The target is a tetratricopeptide repeat group 5 domain-containing protein from Exiguobacterium.

Target sequence: MEQQIFVRLKTEAPPTGTAPFDWTEVSRLRQEKQYTVTKDVVATYIRQAPDDPFVNYQMAWCHDSLGEESAAVPYYVQAITPGLIPPYLQQQAYIGLGSTYRALGRYAEAEETLTAGLVRFPNHPVLQTFYQN

Starting minibinder: LLGLSVSEAARLVERLLEKRRYLVAAVLASVMLEERPSEESRAAFRRVEEAYREGRGYMESMGLARIVDLVLRYYRKRAQ

Folding the sequences together gives this model.
């Protein structure tokens, strides 16, 4: 569901101007639970578009899928970059970073992140529920 | 704007800065610029930029300085 939404919502080329990225392949690899292979593929995309919020969100997701929460943090941080990302992705990045900090026991950082997400997206039901818990 | 007037939101920004909640303050001031562009919302944003210069080290220790940097950089032109 989330992957189909990202594919359908991404109607313009990444900031690099080149379209070398095969997000259909990334989705397939994840469905097949090939998480290490997926990370290797997205790592090649990071090298080509290191500041792209969508690519950074994808790498954060790769690290989360492998239980590598500390490694996911900088990629979520870059994915929260305001600008050309769809609001859905920004919402997911706030949730992802906040939940990652919580999993790491960094509760002050999680609260700051999730509160900022609620200020930006005050009616988002997942952010509302996650913050209250 | 969270059900707040611009003046109420600006006062909330000041309370957040007093508590060193710089990411929350930066995001609130950015929302104020988006939803209620005015000299008051621009001033609140510039106030966050000023206060954050002193608090950047604290946000860096929390691993959040880069997000604050990026939020402020993206909205800066709207506060001019």
């Amino acid at each position: 569901m989330e992957q189909q939404i990202f594919v359908r919502l991404k109607t313009e080329a990444p900031p690099t101007g080149t379209a070398p990225f095969d997000w259909t392949e990334v989705s397939r690899l994840r469905q097949e639970k090939q998480y290490t292979v997926t990370k290797d593929v997205v790592a090649t995309y990071i090298r080509q578009a290191p500041d792209d919020p969508f690519v950074n969100y994808q790498m954060a997701w790769c690290h989360d899928s492998l239980g590598e929460e500390s490694a996911a943090v900088p990629y979520y941080v870059q994915a929260i970059t305001p600008g050309l990302i769809p609001p859905y992705l920004q919402q997911q990045a706030y949730i992802g970073l906040g939940s990652t900090y919580r999993a790491l026991g960094r509760y002050a950082e999680a609260e700051e992140t999730l509160t900022a997400g609620l200020v930006r997206f005050p009616n988002h039901p997942v952010l509302q529920t996650f913050y209250q818990n | 704007l969270l059900g707040l007037s611009v003046s109420e939101a600006a006062r909330l920004v000041e309370r957040l800065l007093e508590k060193r909640r710089y990411l929350v303050a930066a995001v609130l001031a950015s929302v104020m610029l988006e939803e209620r562009p005015s000299e008051e919302s621009r001033a609140a944003f510039r106030r966050v930029e000023e206060a954050y210069r002193e608090g950047r080290g604290y946000m860096e220790s929390m691993g959040l300085a880069r997000i604050v940097d990026l939020v402020l950089r993206y909205y800066r032109k709207r506060a001019q």

Every structure here is modelled, and every effect on binding comes from a calculation rather than an experiment.

What does p.Ser41Ala + p.Arg78Met do? Binder Ser41, in helix 3, and Arg78, in helix 4, have no lasting contact with the target. Predicted affinity is essentially unchanged. Neither replacement makes contact either, and the starting design stays.

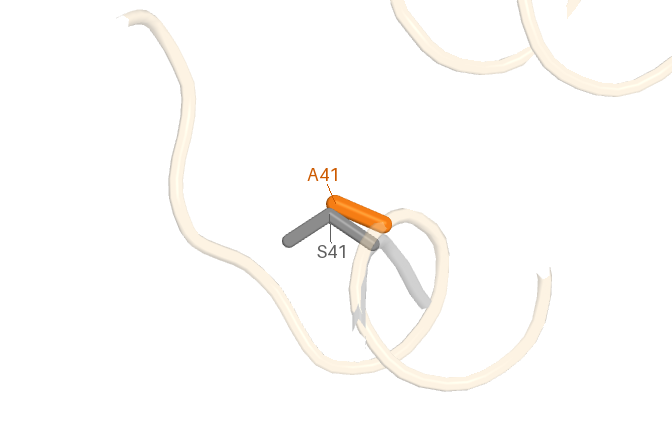
The p.Ser41Ala site, with no target residue close enough to draw; close-ups show the old side chain in gray, the new in orange and target residues in blue. Here and below, any dashes link polar atoms that lie close in one sampled model; the discussion ignores those that don't recur across predictions.

What about p.Tyr75Arg? Binder Tyr75, in helix 4, only grazes target Pro82 and Arg120. Predicted affinity decreases. The arginine finds no steady partner, and binder Glu34 loses its salt bridge to Arg120, perhaps because another positive charge disturbs that neighborhood.

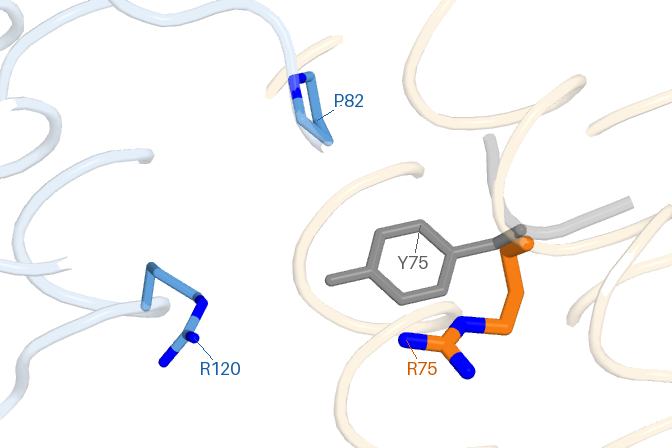
Edit p.Tyr75Arg beside target Pro82 and Arg120.

How does the neighboring p.Tyr74Leu fare? The binder's ring lies against Pro82 and Gly83 in a target loop. Predicted affinity goes down. Leucine holds neither contact, and binder Val27 slips off target Ala116. The branched side chain may fit this loop poorly.

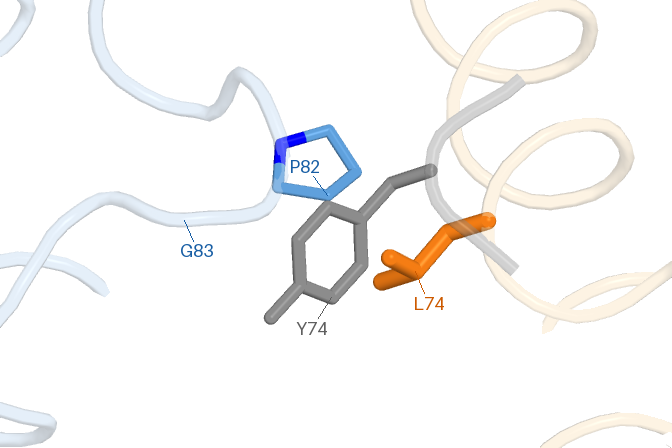
Edit p.Tyr74Leu with target Pro82 and Gly83.

What happens with p.Ser61Pro + p.Tyr74Glu? Binder Ser61, in helix 3, brushes target Arg106, while Tyr74 covers target Pro82 and Gly83. Predicted affinity decreases sharply, and no reliable binding arrangement emerges. Proline could distort the helix, and glutamate could be unwelcome against the loop, but their effects cannot be separated.

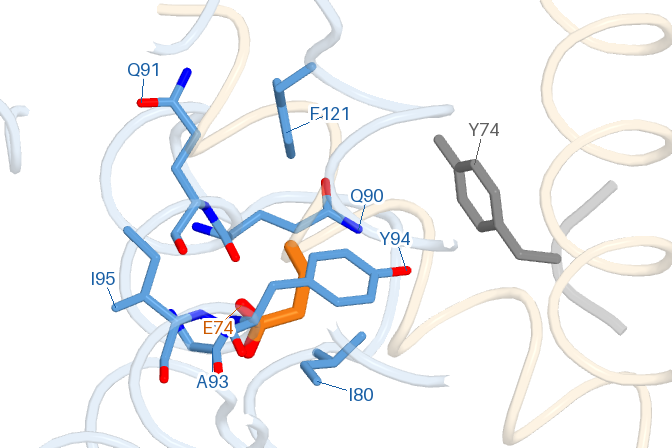
Edit p.Tyr74Glu, overlaid on the earlier design's pose, with target residues including Ile80, Gln90, Tyr94 and Phe121.

Where does p.Arg66Leu lead? Binder Arg66, in helix 4, rests on target Val77 and hydrogen bonds to target Gln78. The result is a decrease in predicted affinity. Leucine still touches Val77 but cannot make the hydrogen bond, a likely source of the loss.

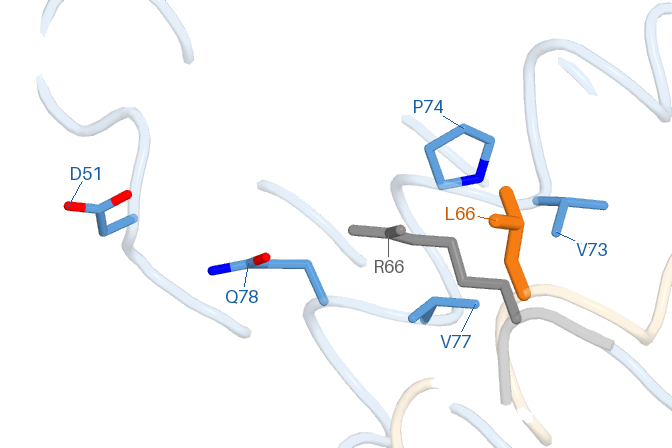
Edit p.Arg66Leu near target residues including Val77 and Gln78.

What comes of p.Val24Trp? Binder Val24, in helix 2, nestles against target Glu112, Thr115 and Ala116, and hydrogen bonds to Glu112 through its backbone. Predicted affinity decreases steeply, leaving no dependable model of the complex. Tryptophan is probably too bulky for a spot where two helices meet so closely.

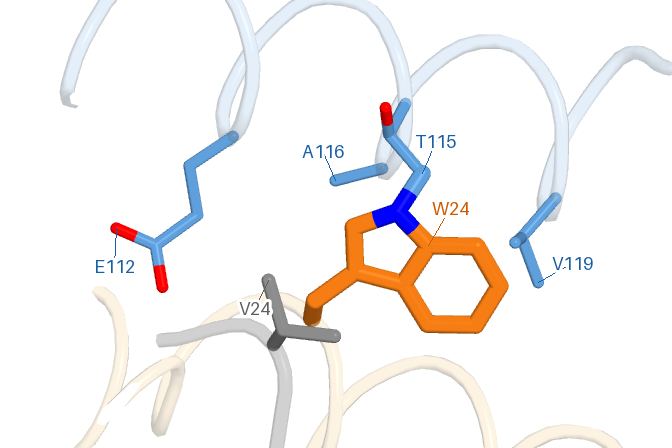
Edit p.Val24Trp with target Glu112, Thr115, Ala116 and Val119.

What does p.Val71Glu bring? Binder Val71, in helix 4, sits against target Pro82. Predicted affinity increases, making this the best design so far. The glutamate forms a salt bridge with target Arg120, and binder Tyr75 now hydrogen bonds to the same arginine. Pairing with that charge appears to be worth more than valine's nonpolar contact.

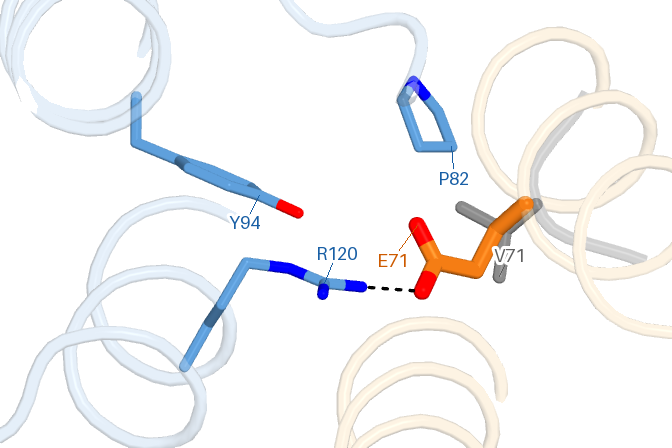
Edit p.Val71Glu with target Pro82, Tyr94 and Arg120.

With Glu71 in place, what does p.Arg15Ile do? Binder Arg15, in helix 1, has no persistent target contact. Predicted affinity holds about level. Isoleucine also stays out of the interface, and the edit is not kept.

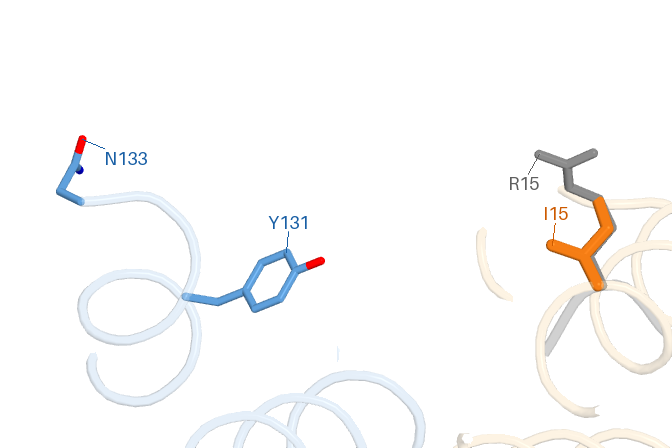
Edit p.Arg15Ile with target Tyr131 and Asn133.

How about p.Arg21Asn + p.Leu28Val? Binder Arg21, in a loop, leans on target Glu112 and forms a salt bridge with it, while Leu28, in helix 2, meets target Val119. There is a large decrease in predicted affinity, and the binder's placement becomes uncertain. Asparagine lacks the charge and valine has less reach, so either or both could be responsible.

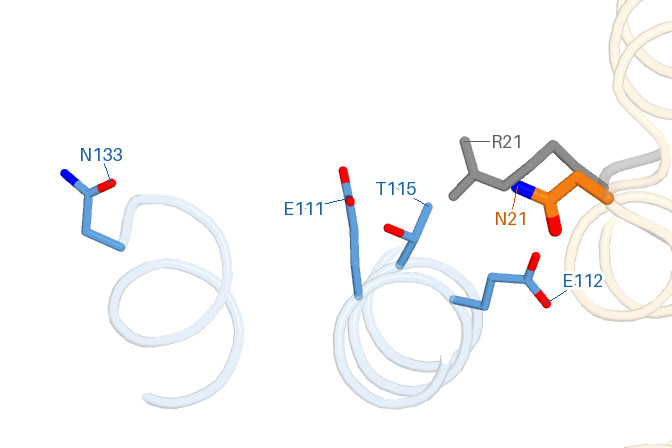
Edit p.Arg21Asn near target residues including Glu111, Glu112 and Thr115.

What is the effect of p.Tyr74Asn? Binder Tyr74 still lies on target Pro82 and Gly83. Predicted affinity hardly moves, and tyrosine stays. Asparagine keeps the Pro82 contact and binder Glu71 gains one, though binder Val27 leaves target Ala116. The ring is apparently dispensable here. Asparagine may fare better than leucine because it still touches the loop, or because Glu71 is now present.

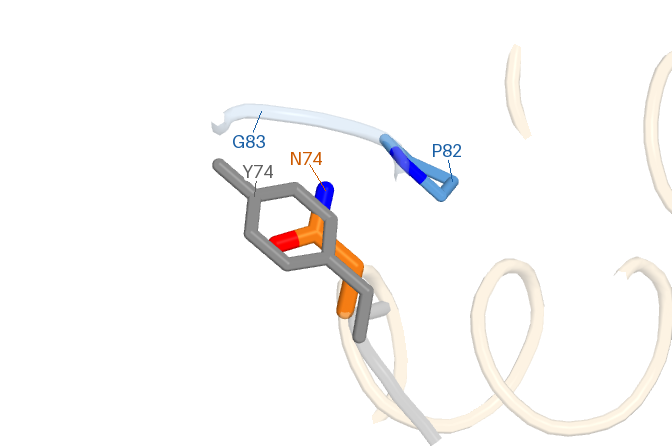
Edit p.Tyr74Asn beside target Pro82 and Gly83.

What follows from p.Lys19Glu + p.Leu70Phe? Binder Lys19, in helix 1, makes no steady contact, and Leu70, in helix 4, touches target Thr81. Predicted affinity increases, and both edits join the best design so far. Phenylalanine spans target Thr81 and Pro82, while Glu19 contacts nothing on the target and binder Val27 loses target Ala116. Wider coverage of the loop is a plausible cause, but neither edit is tested alone.

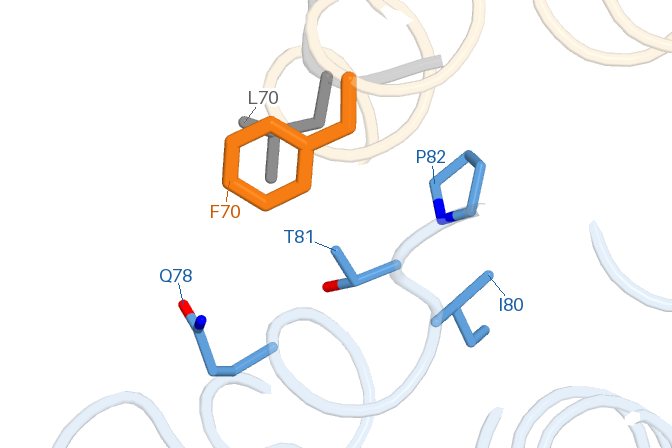
Edit p.Leu70Phe with target Gln78, Ile80, Thr81 and Pro82.

How does p.Leu64Ile + p.Glu71Asp compare? Binder Leu64, in helix 4, lies against target Tyr101 and Glu112, and Glu71 pairs with target Arg120. Predicted affinity decreases. Both replacements retain those contacts, but binder Arg21 no longer rests against Glu112, nor binder Tyr75 against Arg120. Isoleucine's different branching or aspartate's shorter reach may shift the fit.

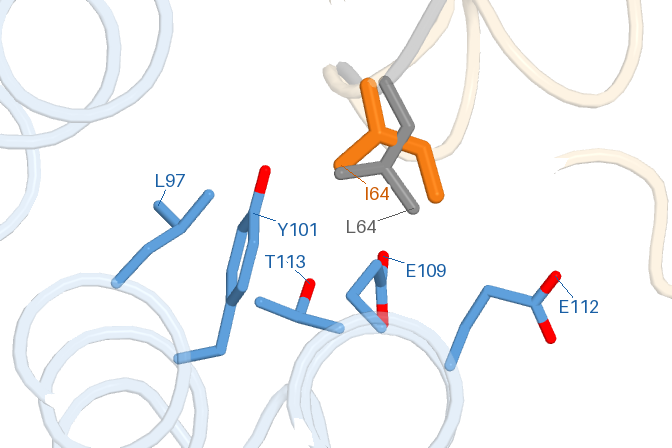
Edit p.Leu64Ile among target residues including Tyr101, Glu109 and Glu112.

What does p.Arg21Glu + p.Val27Ala do? Binder Arg21 forms its salt bridge with target Glu112, and Val27, in helix 2, presses against target Val119 and Arg120. Predicted affinity decreases greatly, with no trustworthy docked structure. Glutamate would face a like charge and alanine could leave a gap, but the share of each is unknown.

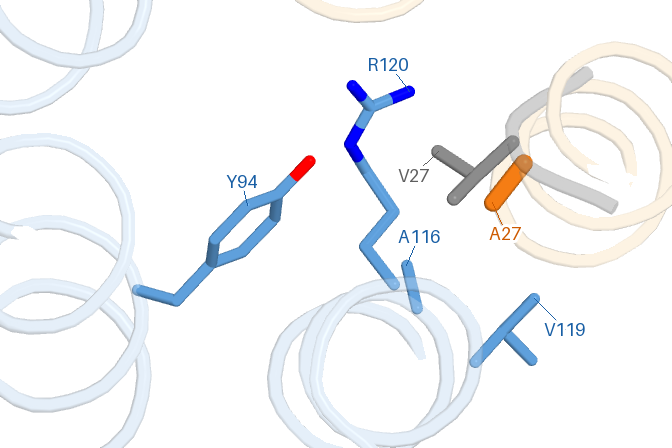
Edit p.Val27Ala with target Tyr94, Ala116, Val119 and Arg120.

And p.Leu64Val + p.Glu71Ile? Again, binder Leu64 touches target Tyr101 and Glu112, and Glu71 bridges to target Arg120. Predicted affinity is lower. Valine loses contact with the target, isoleucine trades the salt bridge for target Pro82, and binder Tyr75 stops lying against Arg120. Binder Val27 regains target Ala116, which seems too little to compensate.

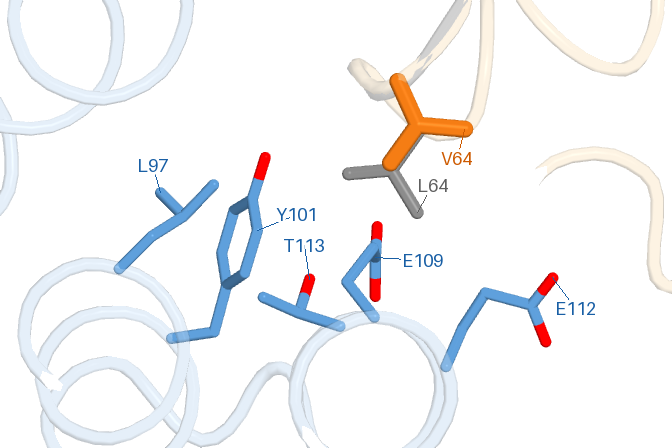
Edit p.Leu64Val among target residues including Leu97, Tyr101 and Glu112.

What does p.Glu71Leu do by itself? It replaces the binder glutamate that pairs with target Arg120. Predicted affinity decreases. Leucine settles on target Pro82 and binder Phe70 picks up target Leu84, but the salt bridge disappears, along with binder Tyr75's hydrogen bond and packing against Arg120. This single edit supports the idea that position 71 is better spent on charge pairing than on nonpolar contact.

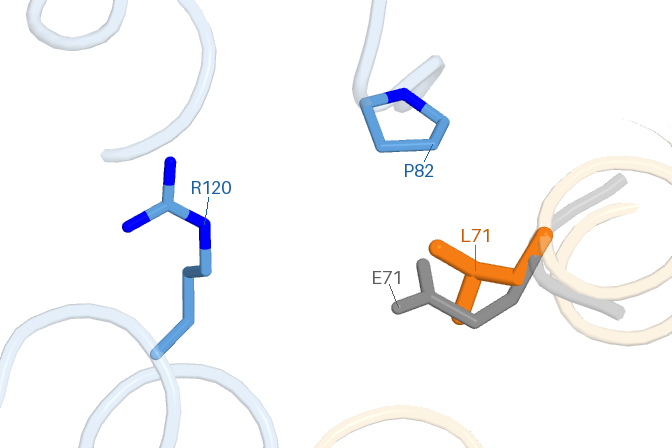
Edit p.Glu71Leu with target Pro82 and Arg120.

What happens with p.Phe70Arg + p.Arg78Met? Binder Phe70 covers target Thr81 and Pro82, while binder Arg78 has no steady contact. Predicted affinity increases, and both edits are kept. Arg70 hydrogen bonds to the backbone of target Val77 and Ile80 and lies along target Gln78, although binder Leu64 loses target Tyr101 and binder Arg66 loses Val77. Arginine suits the free backbone carbonyls typical of a helix end. It is the likelier contributor, since Met78 makes no contact and appeared in an earlier neutral pair, though no variant isolates it.

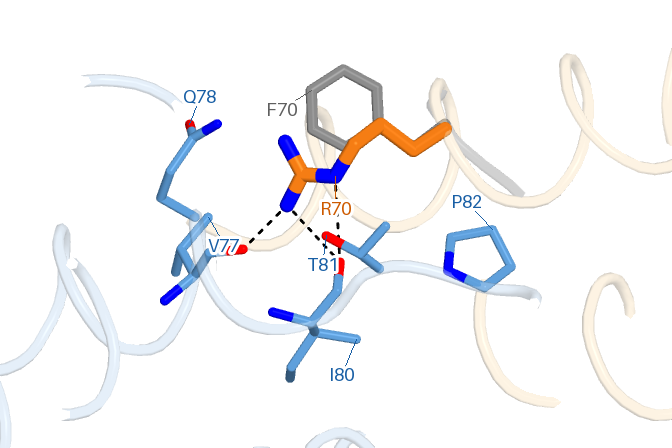
Edit p.Phe70Arg with target Val77, Gln78, Ile80, Thr81 and Pro82.

That variant is the best overall. It differs from the start by p.Lys19Glu + p.Leu70Arg + p.Val71Glu + p.Arg78Met, with much higher predicted affinity and a confidently modelled interface.

Final sequence: LLGLSVSEAARLVERLLEERRYLVAAVLASVMLEERPSEESRAAFRRVEEAYREGRGYMESMGLARIVDRELRYYRKMAQ

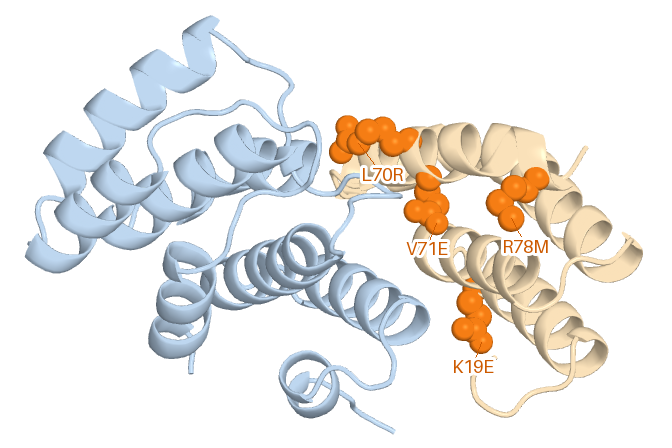
The final complex, with the target in pale blue, the binder in pale orange and side chains that differ from the start as orange spheres.

The predictions favor a close nonpolar fit flanked by complementary charges. Binder Leu23, Val24, Val27, Leu28 and Val31 line the target helix from Glu112 to Arg120, with backbone hydrogen bonds to Glu112. Binder Arg21 supplies a positive charge for target Glu111 and Glu112, while binder Glu34, Glu71 and Tyr75 surround target Arg120. Near target Val77 to Gly83, the favored arrangement has nonpolar Ile67, a long hydrogen bond donor at binder position 70, and tyrosine or asparagine at 74.

In the binder, the same predictions argue against great bulk at 24, a nonpolar residue at 71, arginine at 75, and leucine at 66 or 74 in the starting context. Arg21, Val27, Leu28, Ser61 and Leu64 are safest retained, though each is changed only alongside another edit. Outside the interface, the edits at 15, 41 and 78 show little sign of affecting predicted affinity.